Scientist: A single tryptophan marks the edge of this mostly helical site, close to the end of the chain. The target is a SKP1-like protein from flowering plants (Mesangiospermae), possibly just one domain of it.

The target sequence is: MSTTKMVTLNSSDGESFEVEETVILQSQTIKHMIEDECADNGIPLPNVTAKILAKVIEYCKKHVEVDGQSTEEEELKNWDADFVKVDQATLFDLILAANYLNIKSLLDLTCQTVADMIKGKTPEEIRKTFNIKNDFTPEEEEEVRRENQWAFE

The starting binder is: MEKEFKTFAIVFIRAIEKNENISEVLKKQYEAMKEFLESDEGKDEKKLKKYFEFLLEQIPEVVEIYENQ

Predicted complex (target, then binder):
């Protein structure tokens, strides 16, 4: 089982990564591609840059290395905490990659990190944190509220 | 802006998937958000901004879900 069957992953910006199959099978998206025999010439990842893919692979390698040992669970939690000490742009890219690749443990880790970032903040503080401007006119804001209330009927 | 909205949407969707005991408001948001993102309207930046502002109002409930994990 520790054999060297390898899968080639091609990032959106043209870098190739050769990864042990067991490491990347944590991605349900890649698992399905392998099961459908769509991995023979490498798997293109059009929305994942080389920088982000390297971090995803690092995460997957660490997590396949740890097999649920009770002693290693606390060390893994500390490792995960350090893993998400990244700038906001990288964190968002990791969420999008984890969602696309369907790596649930990575998605949970990164979503928790975002929730922690916004905890206790007002809407205005959140807009500033994420550099999102509300430039709606008062009429546009009222229109938004009506449209969103429609969605909740 | 699209990246930030998709990130918030994913956070909301994941919270809902992990918690069966959520408010009807959040459940309705999940259903509407899925339809919005699956439609051609989900690529309209002005509509994304409108939806983002709406999600901001629901942040306390989503954060509470993640605090209880």

Colleague: All structures and outcomes here come from computation, not from measurement. Residues numbered up to 69 are the binder's, and all the higher numbers we discuss are the target's. Each candidate is compared with the baseline, the best design so far.

Scientist: Does E67L leave the binder's affinity intact?

Colleague: Yes, predicted affinity is intact. E67, in helix 3, forms a salt bridge with K119. Leucine loses the charge pairing but still rests against the lysine, so that bridge seems dispensable. The starting design remains the baseline.

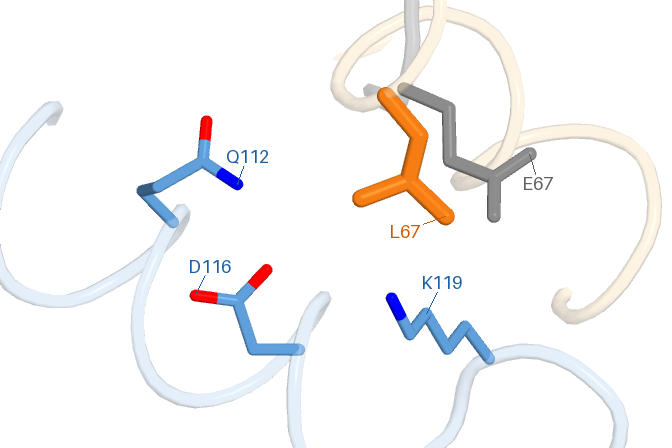
E67L near Q112, D116 and K119, with the old side chain gray, the new one orange and target residues blue. The close-ups each come from a single predicted structure, whose polar contacts are dashed; the text follows the consensus of the predictions, so the two can differ.

Scientist: Is T7A with K50R and Y51R an upgrade?

Colleague: No, a predicted sidegrade. In helix 1, alanine keeps threonine's contacts with F92 and I95. In helix 3, R50 leaves F136 but pairs with E143 and E147 and makes a backbone hydrogen bond with N148. Position 51 hardly meets the target either way. The extra polar contacts bring no net gain.

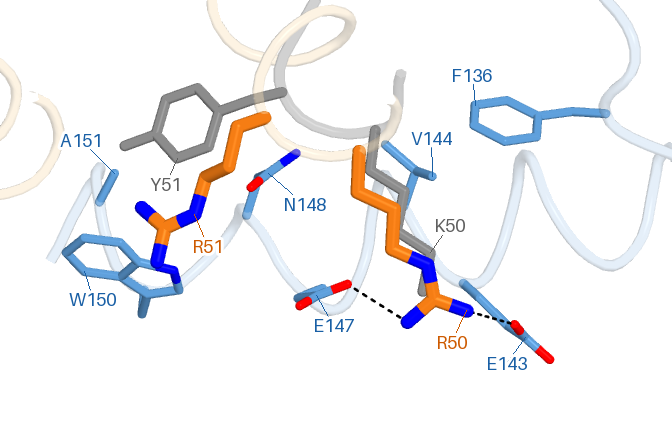
K50R and Y51R, with F136, E143, V144, E147 and N148.

Scientist: What happens to binding with T7V?

Colleague: It is predicted to stay level. Valine, about threonine's size, keeps F92 and trades I95 for L96. This hydrophobic patch apparently doesn't require the hydroxyl.

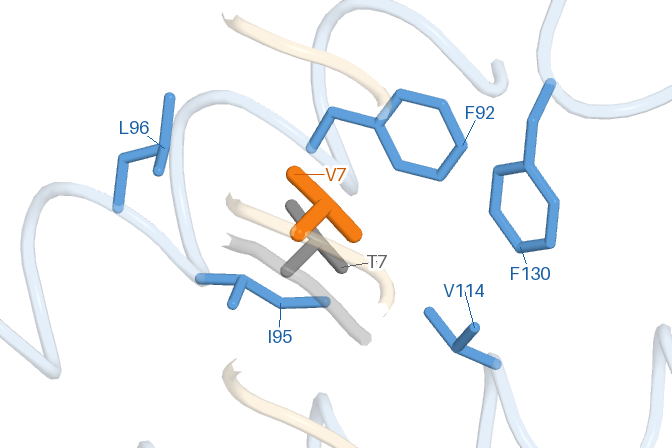
T7V beside F92, I95 and L96.

Scientist: Does affinity survive K28R?

Colleague: Yes, in the prediction. K28, in helix 2, lies against F152, whereas arginine only grazes that tryptophan, W150. The original contact probably contributes little.

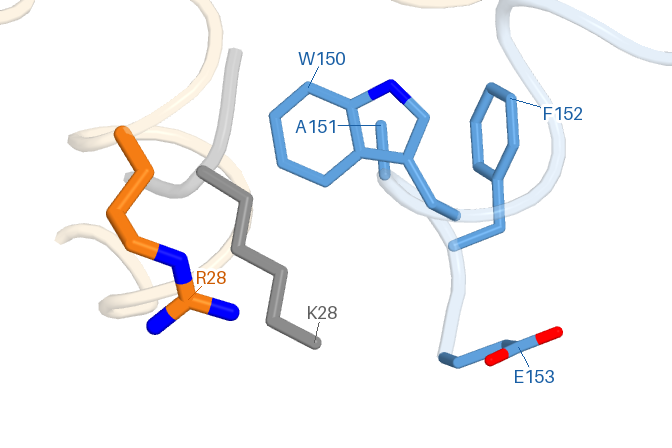
K28R near W150, A151 and F152.

Scientist: Would K3E, R14E and L56R together be an upgrade?

Colleague: No, a large predicted downgrade, with no reliable placement of the binder. In the baseline, K3 and R14 of helix 1 pair with D93 and D108, while L56 of helix 3 nestles against P123, I126 and R127. Each edit could bring like charges together, though their effects can't be separated.

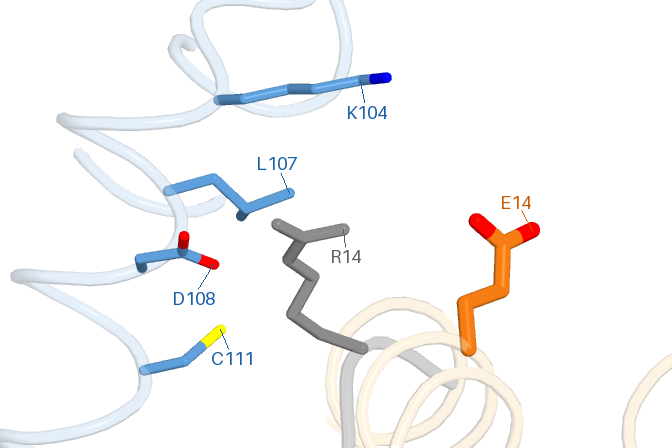
R14E laid onto the earlier design's pose, with K104, L107, D108 and C111.

Scientist: How does binding respond to E53R?

Colleague: It is expected to hold steady. E53, in helix 3, forms a salt bridge with R127. Arginine puts a like charge there, but also reaches E141 and V144, which may compensate.

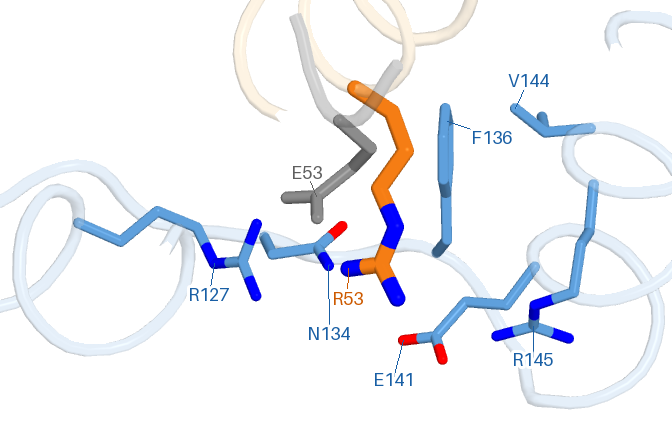
E53R among R127, F136, E141 and V144.

Scientist: Does T7F preserve affinity?

Colleague: No, predicted affinity drops. The ring keeps F92 and I95 and adds V114 and F130, while K18 loses its packing against D108. More contacts needn't mean a better fit: since alanine and valine are tolerated, the bulk may be crowding helix 1.

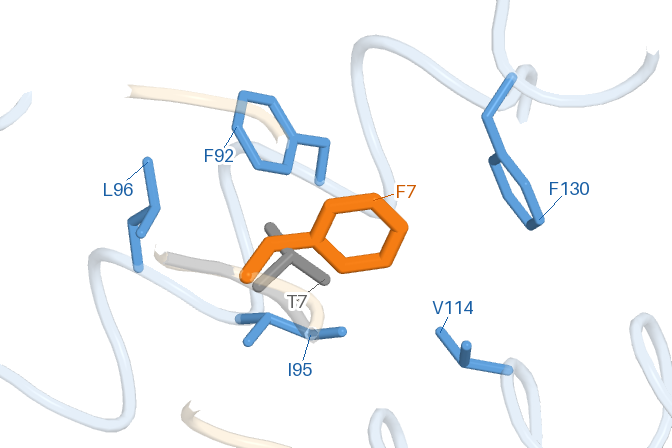
T7F among F92, I95, V114 and F130.

Scientist: Is E4I with K6Q and F52Y an upgrade?

Colleague: No, a steep predicted downgrade, and the binder's position becomes uncertain. In the baseline's helix 1, E4 lies against F92 and F130, and K6 brushes L96. F52, in helix 3, sits on I132. A tyrosine hydroxyl might suit that nonpolar neighbor poorly, but the contacts don't identify a culprit.

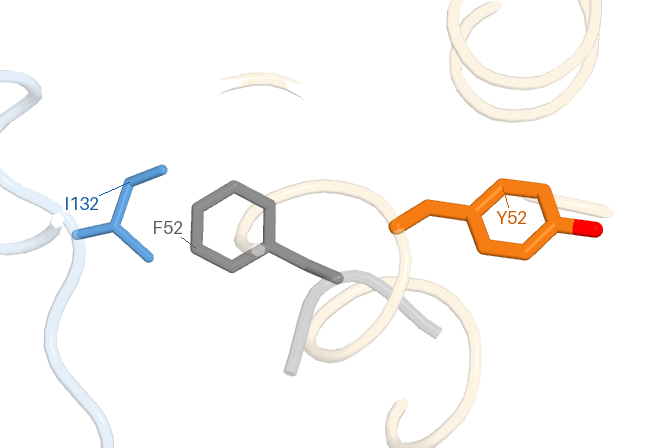
F52Y laid onto the earlier design's pose, beside I132.

Scientist: What happens with K50R alone?

Colleague: Binding probably stays level, by the prediction. Lysine's packing against F136 and V144 gives way to a salt bridge with E147, apparently an even trade.

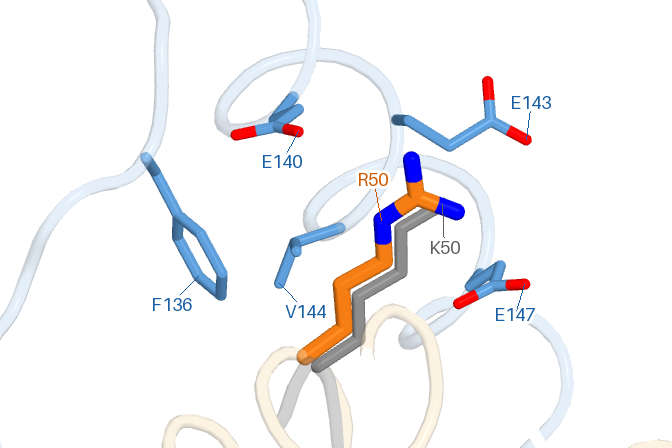
K50R with F136, V144 and E147.

Scientist: Is affinity intact with K3R, Y51I and I59N?

Colleague: Yes, as modelled. R3 keeps D93 and L96 and adds A89 and F92, while I51 has no lasting target contact. In helix 3, asparagine loosens the hold that I59 has on I118 and I126. A gain and a loss could be cancelling.

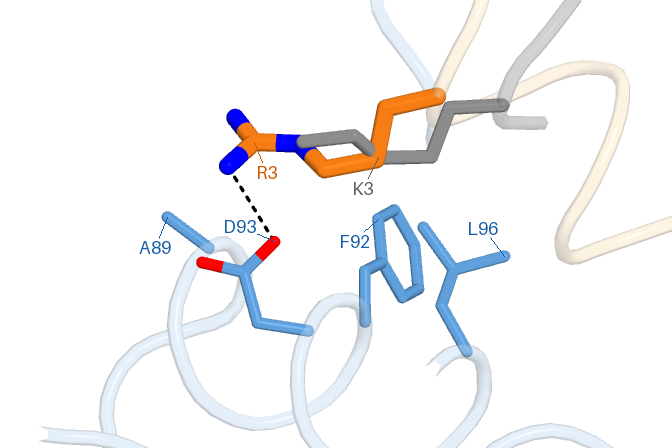
K3R beside A89, F92, D93 and L96.

Scientist: Is K18R an upgrade?

Colleague: No, more of a sidegrade in the prediction. K18, in helix 1, forms a salt bridge with D108, which arginine only skims. R14 also pairs with that aspartate in the baseline, perhaps making a second bridge expendable.

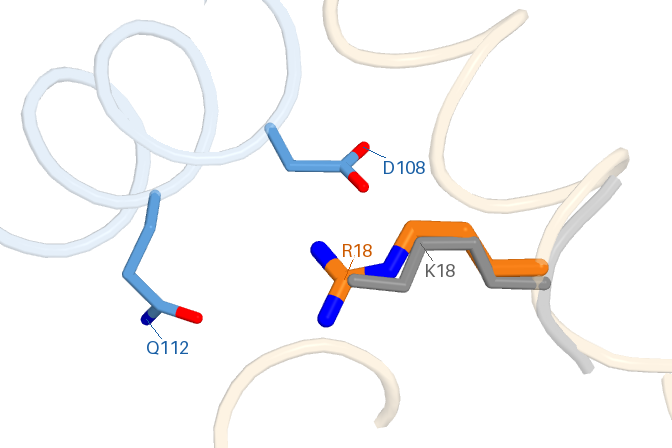
K18R near D108 and Q112.

Scientist: What does K49R do to binding?

Colleague: Predicted binding stays about the same. Position 49, in helix 3, faces a target loop. Both side chains pair with D135 and lean on F136, so little changes.

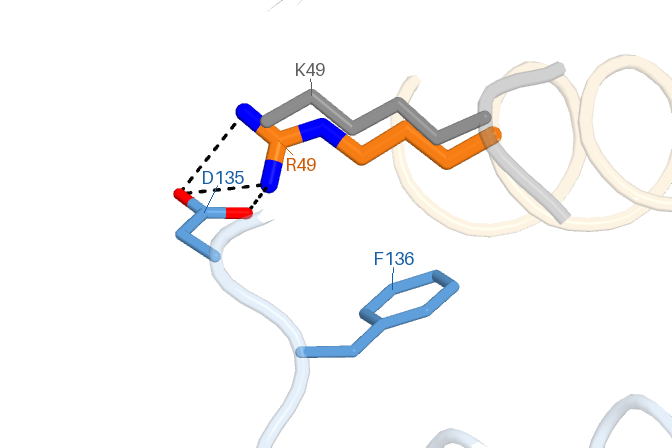
K49R beside D135 and F136.

Scientist: Does the combination of F8S, K49E and F54L leave affinity intact?

Colleague: No, predicted affinity falls sharply, and no dependable complex emerges. The edits remove the ring of F8 from F130, remove that of F54 from N148 and F152, and turn D135's partner negative. Lost aromatic packing and repulsion could both contribute.

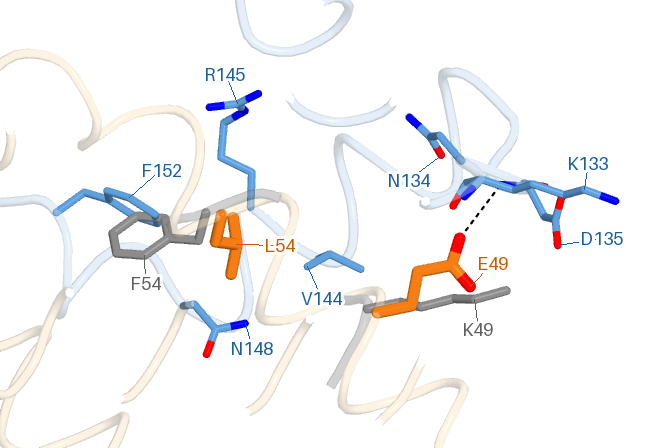
F54L and K49E, with D135, V144, N148 and F152.

Scientist: Is K49D with E53L and F54G an upgrade?

Colleague: No, a predicted downgrade. D49 keeps F136 but loses the bridge to D135. L53 gives up R127 while touching F136, E141 and V144, and G54 leaves almost nothing against the target. Glycine may also destabilize helix 3, but no edit can be blamed individually.

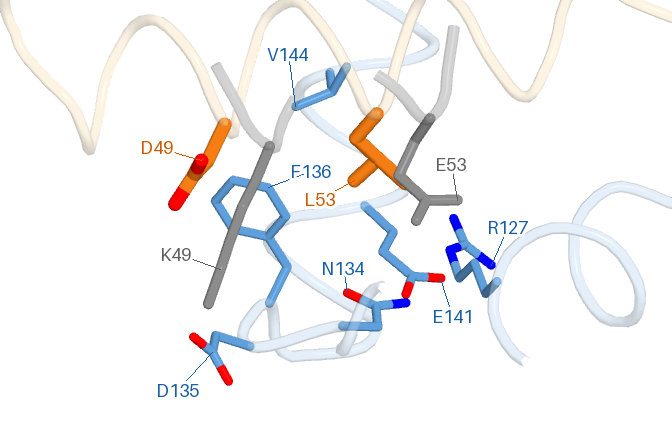
E53L and K49D, with R127, D135, F136, E141 and V144.

Scientist: What happens to binding when the binder carries K49Q?

Colleague: It is predicted to improve. Glutamine keeps F136 and replaces the D135 salt bridge with hydrogen bonds to the backbone of K133 and D135. A neutral amide may suit this loop's exposed backbone better than a charge does. Other contacts shift too: F12 gains I118, while I59 loses I126. This candidate becomes the baseline.

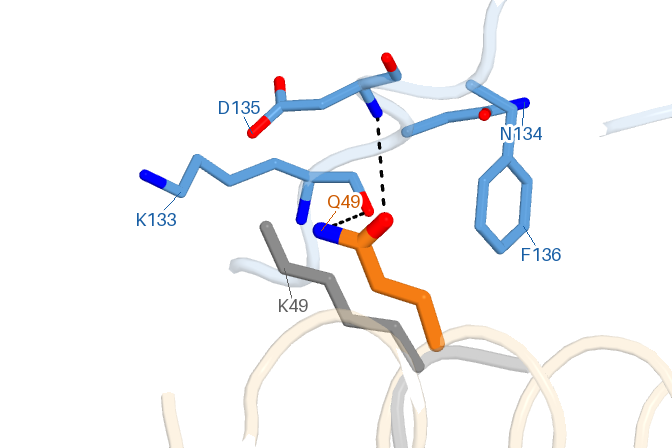
K49Q beside K133, N134, D135 and F136.

Scientist: Does that baseline keep its affinity with M1Y, E4I and L56D?

Colleague: No, predicted affinity drops steeply, and the binding mode is unresolved. In the baseline, the terminal M1 touches I132 and K133, E4 meets F92 and F130, and L56 covers P123 and I126. Burying aspartate there would plausibly be costly. Both E4I and a charge at 56 recur in large losses, but neither appears alone.

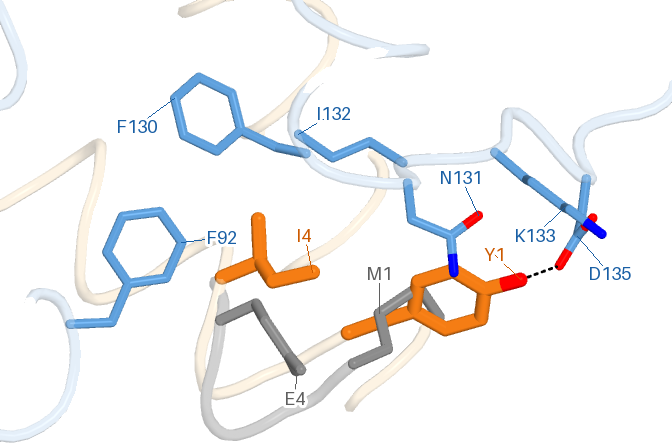
E4I and M1Y, with F92, F130, I132 and K133.

Scientist: Is T7S with G42A and K50R an upgrade?

Colleague: Yes, a predicted upgrade, and all three edits carry forward. Serine gives up I95 but stays against F92 and hydrogen-bonds to its backbone. Loop position 42 makes no sustained target contact before or after. R50 keeps V144 and the E147 bridge that lysine has in this baseline, and adds F136. Serine's bond may help, but K50R's neutral result comes from a different background, so the credit stays shared.

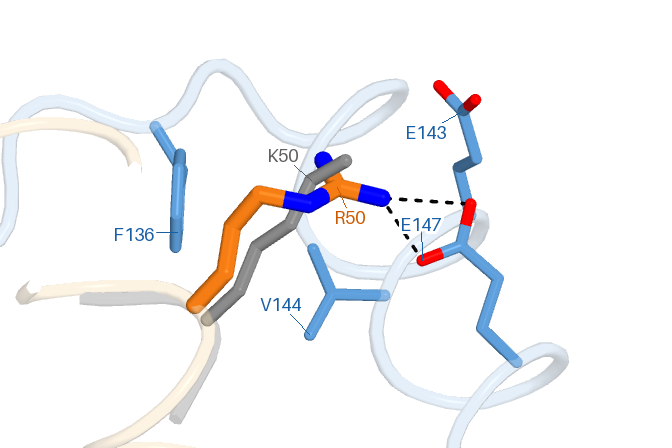
K50R with F136, E143, V144 and E147.

Scientist: Which design is best overall?

Colleague: The one carrying T7S, G42A, K49Q and R in place of K50. It is predicted to bind far better than the start, with a confidently modelled interface.

Its sequence is: MEKEFKSFAIVFIRAIEKNENISEVLKKQYEAMKEFLESDEAKDEKKLQRYFEFLLEQIPEVVEIYENQ

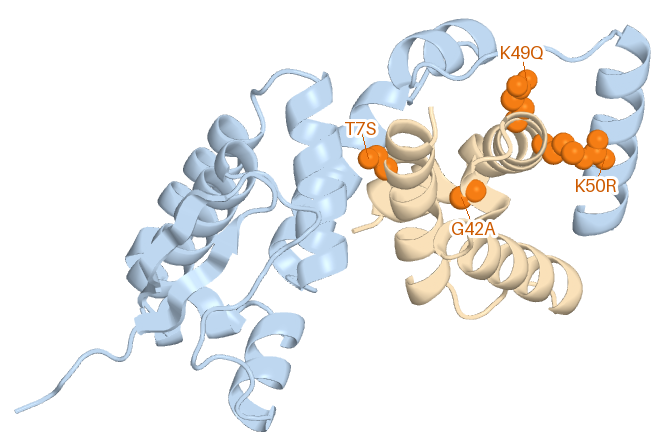
The final complex, with the target pale blue, the binder pale orange and side chains that differ from the start as orange spheres.

Scientist: So what does this target want from a binder?

Colleague: The predictions favor a hydrophobic core supplied by helices 1 and 3. F8, V11, F12, F52, L56, I59, V63 and Y66 cover the target's surface from C111 to I132, and I10 meets I95. Around that core, basic residues at 3, 14 and 50 pair with D93, D108 and E147. These roles rest mainly on modelled contacts and combined edits.

The clearest single-edit preferences are a neutral amide at 49, facing the loop backbone, and a small side chain at 7, beside F92, where phenylalanine is disfavored. Positions 18, 28, 53 and 67 tolerate some change, and extra salt bridges don't reliably help. With less certainty, the predictions argue against acids at 3, 14 and 49, a charge at 56, isoleucine at 4, and removing the aromatic rings at 8 and 54.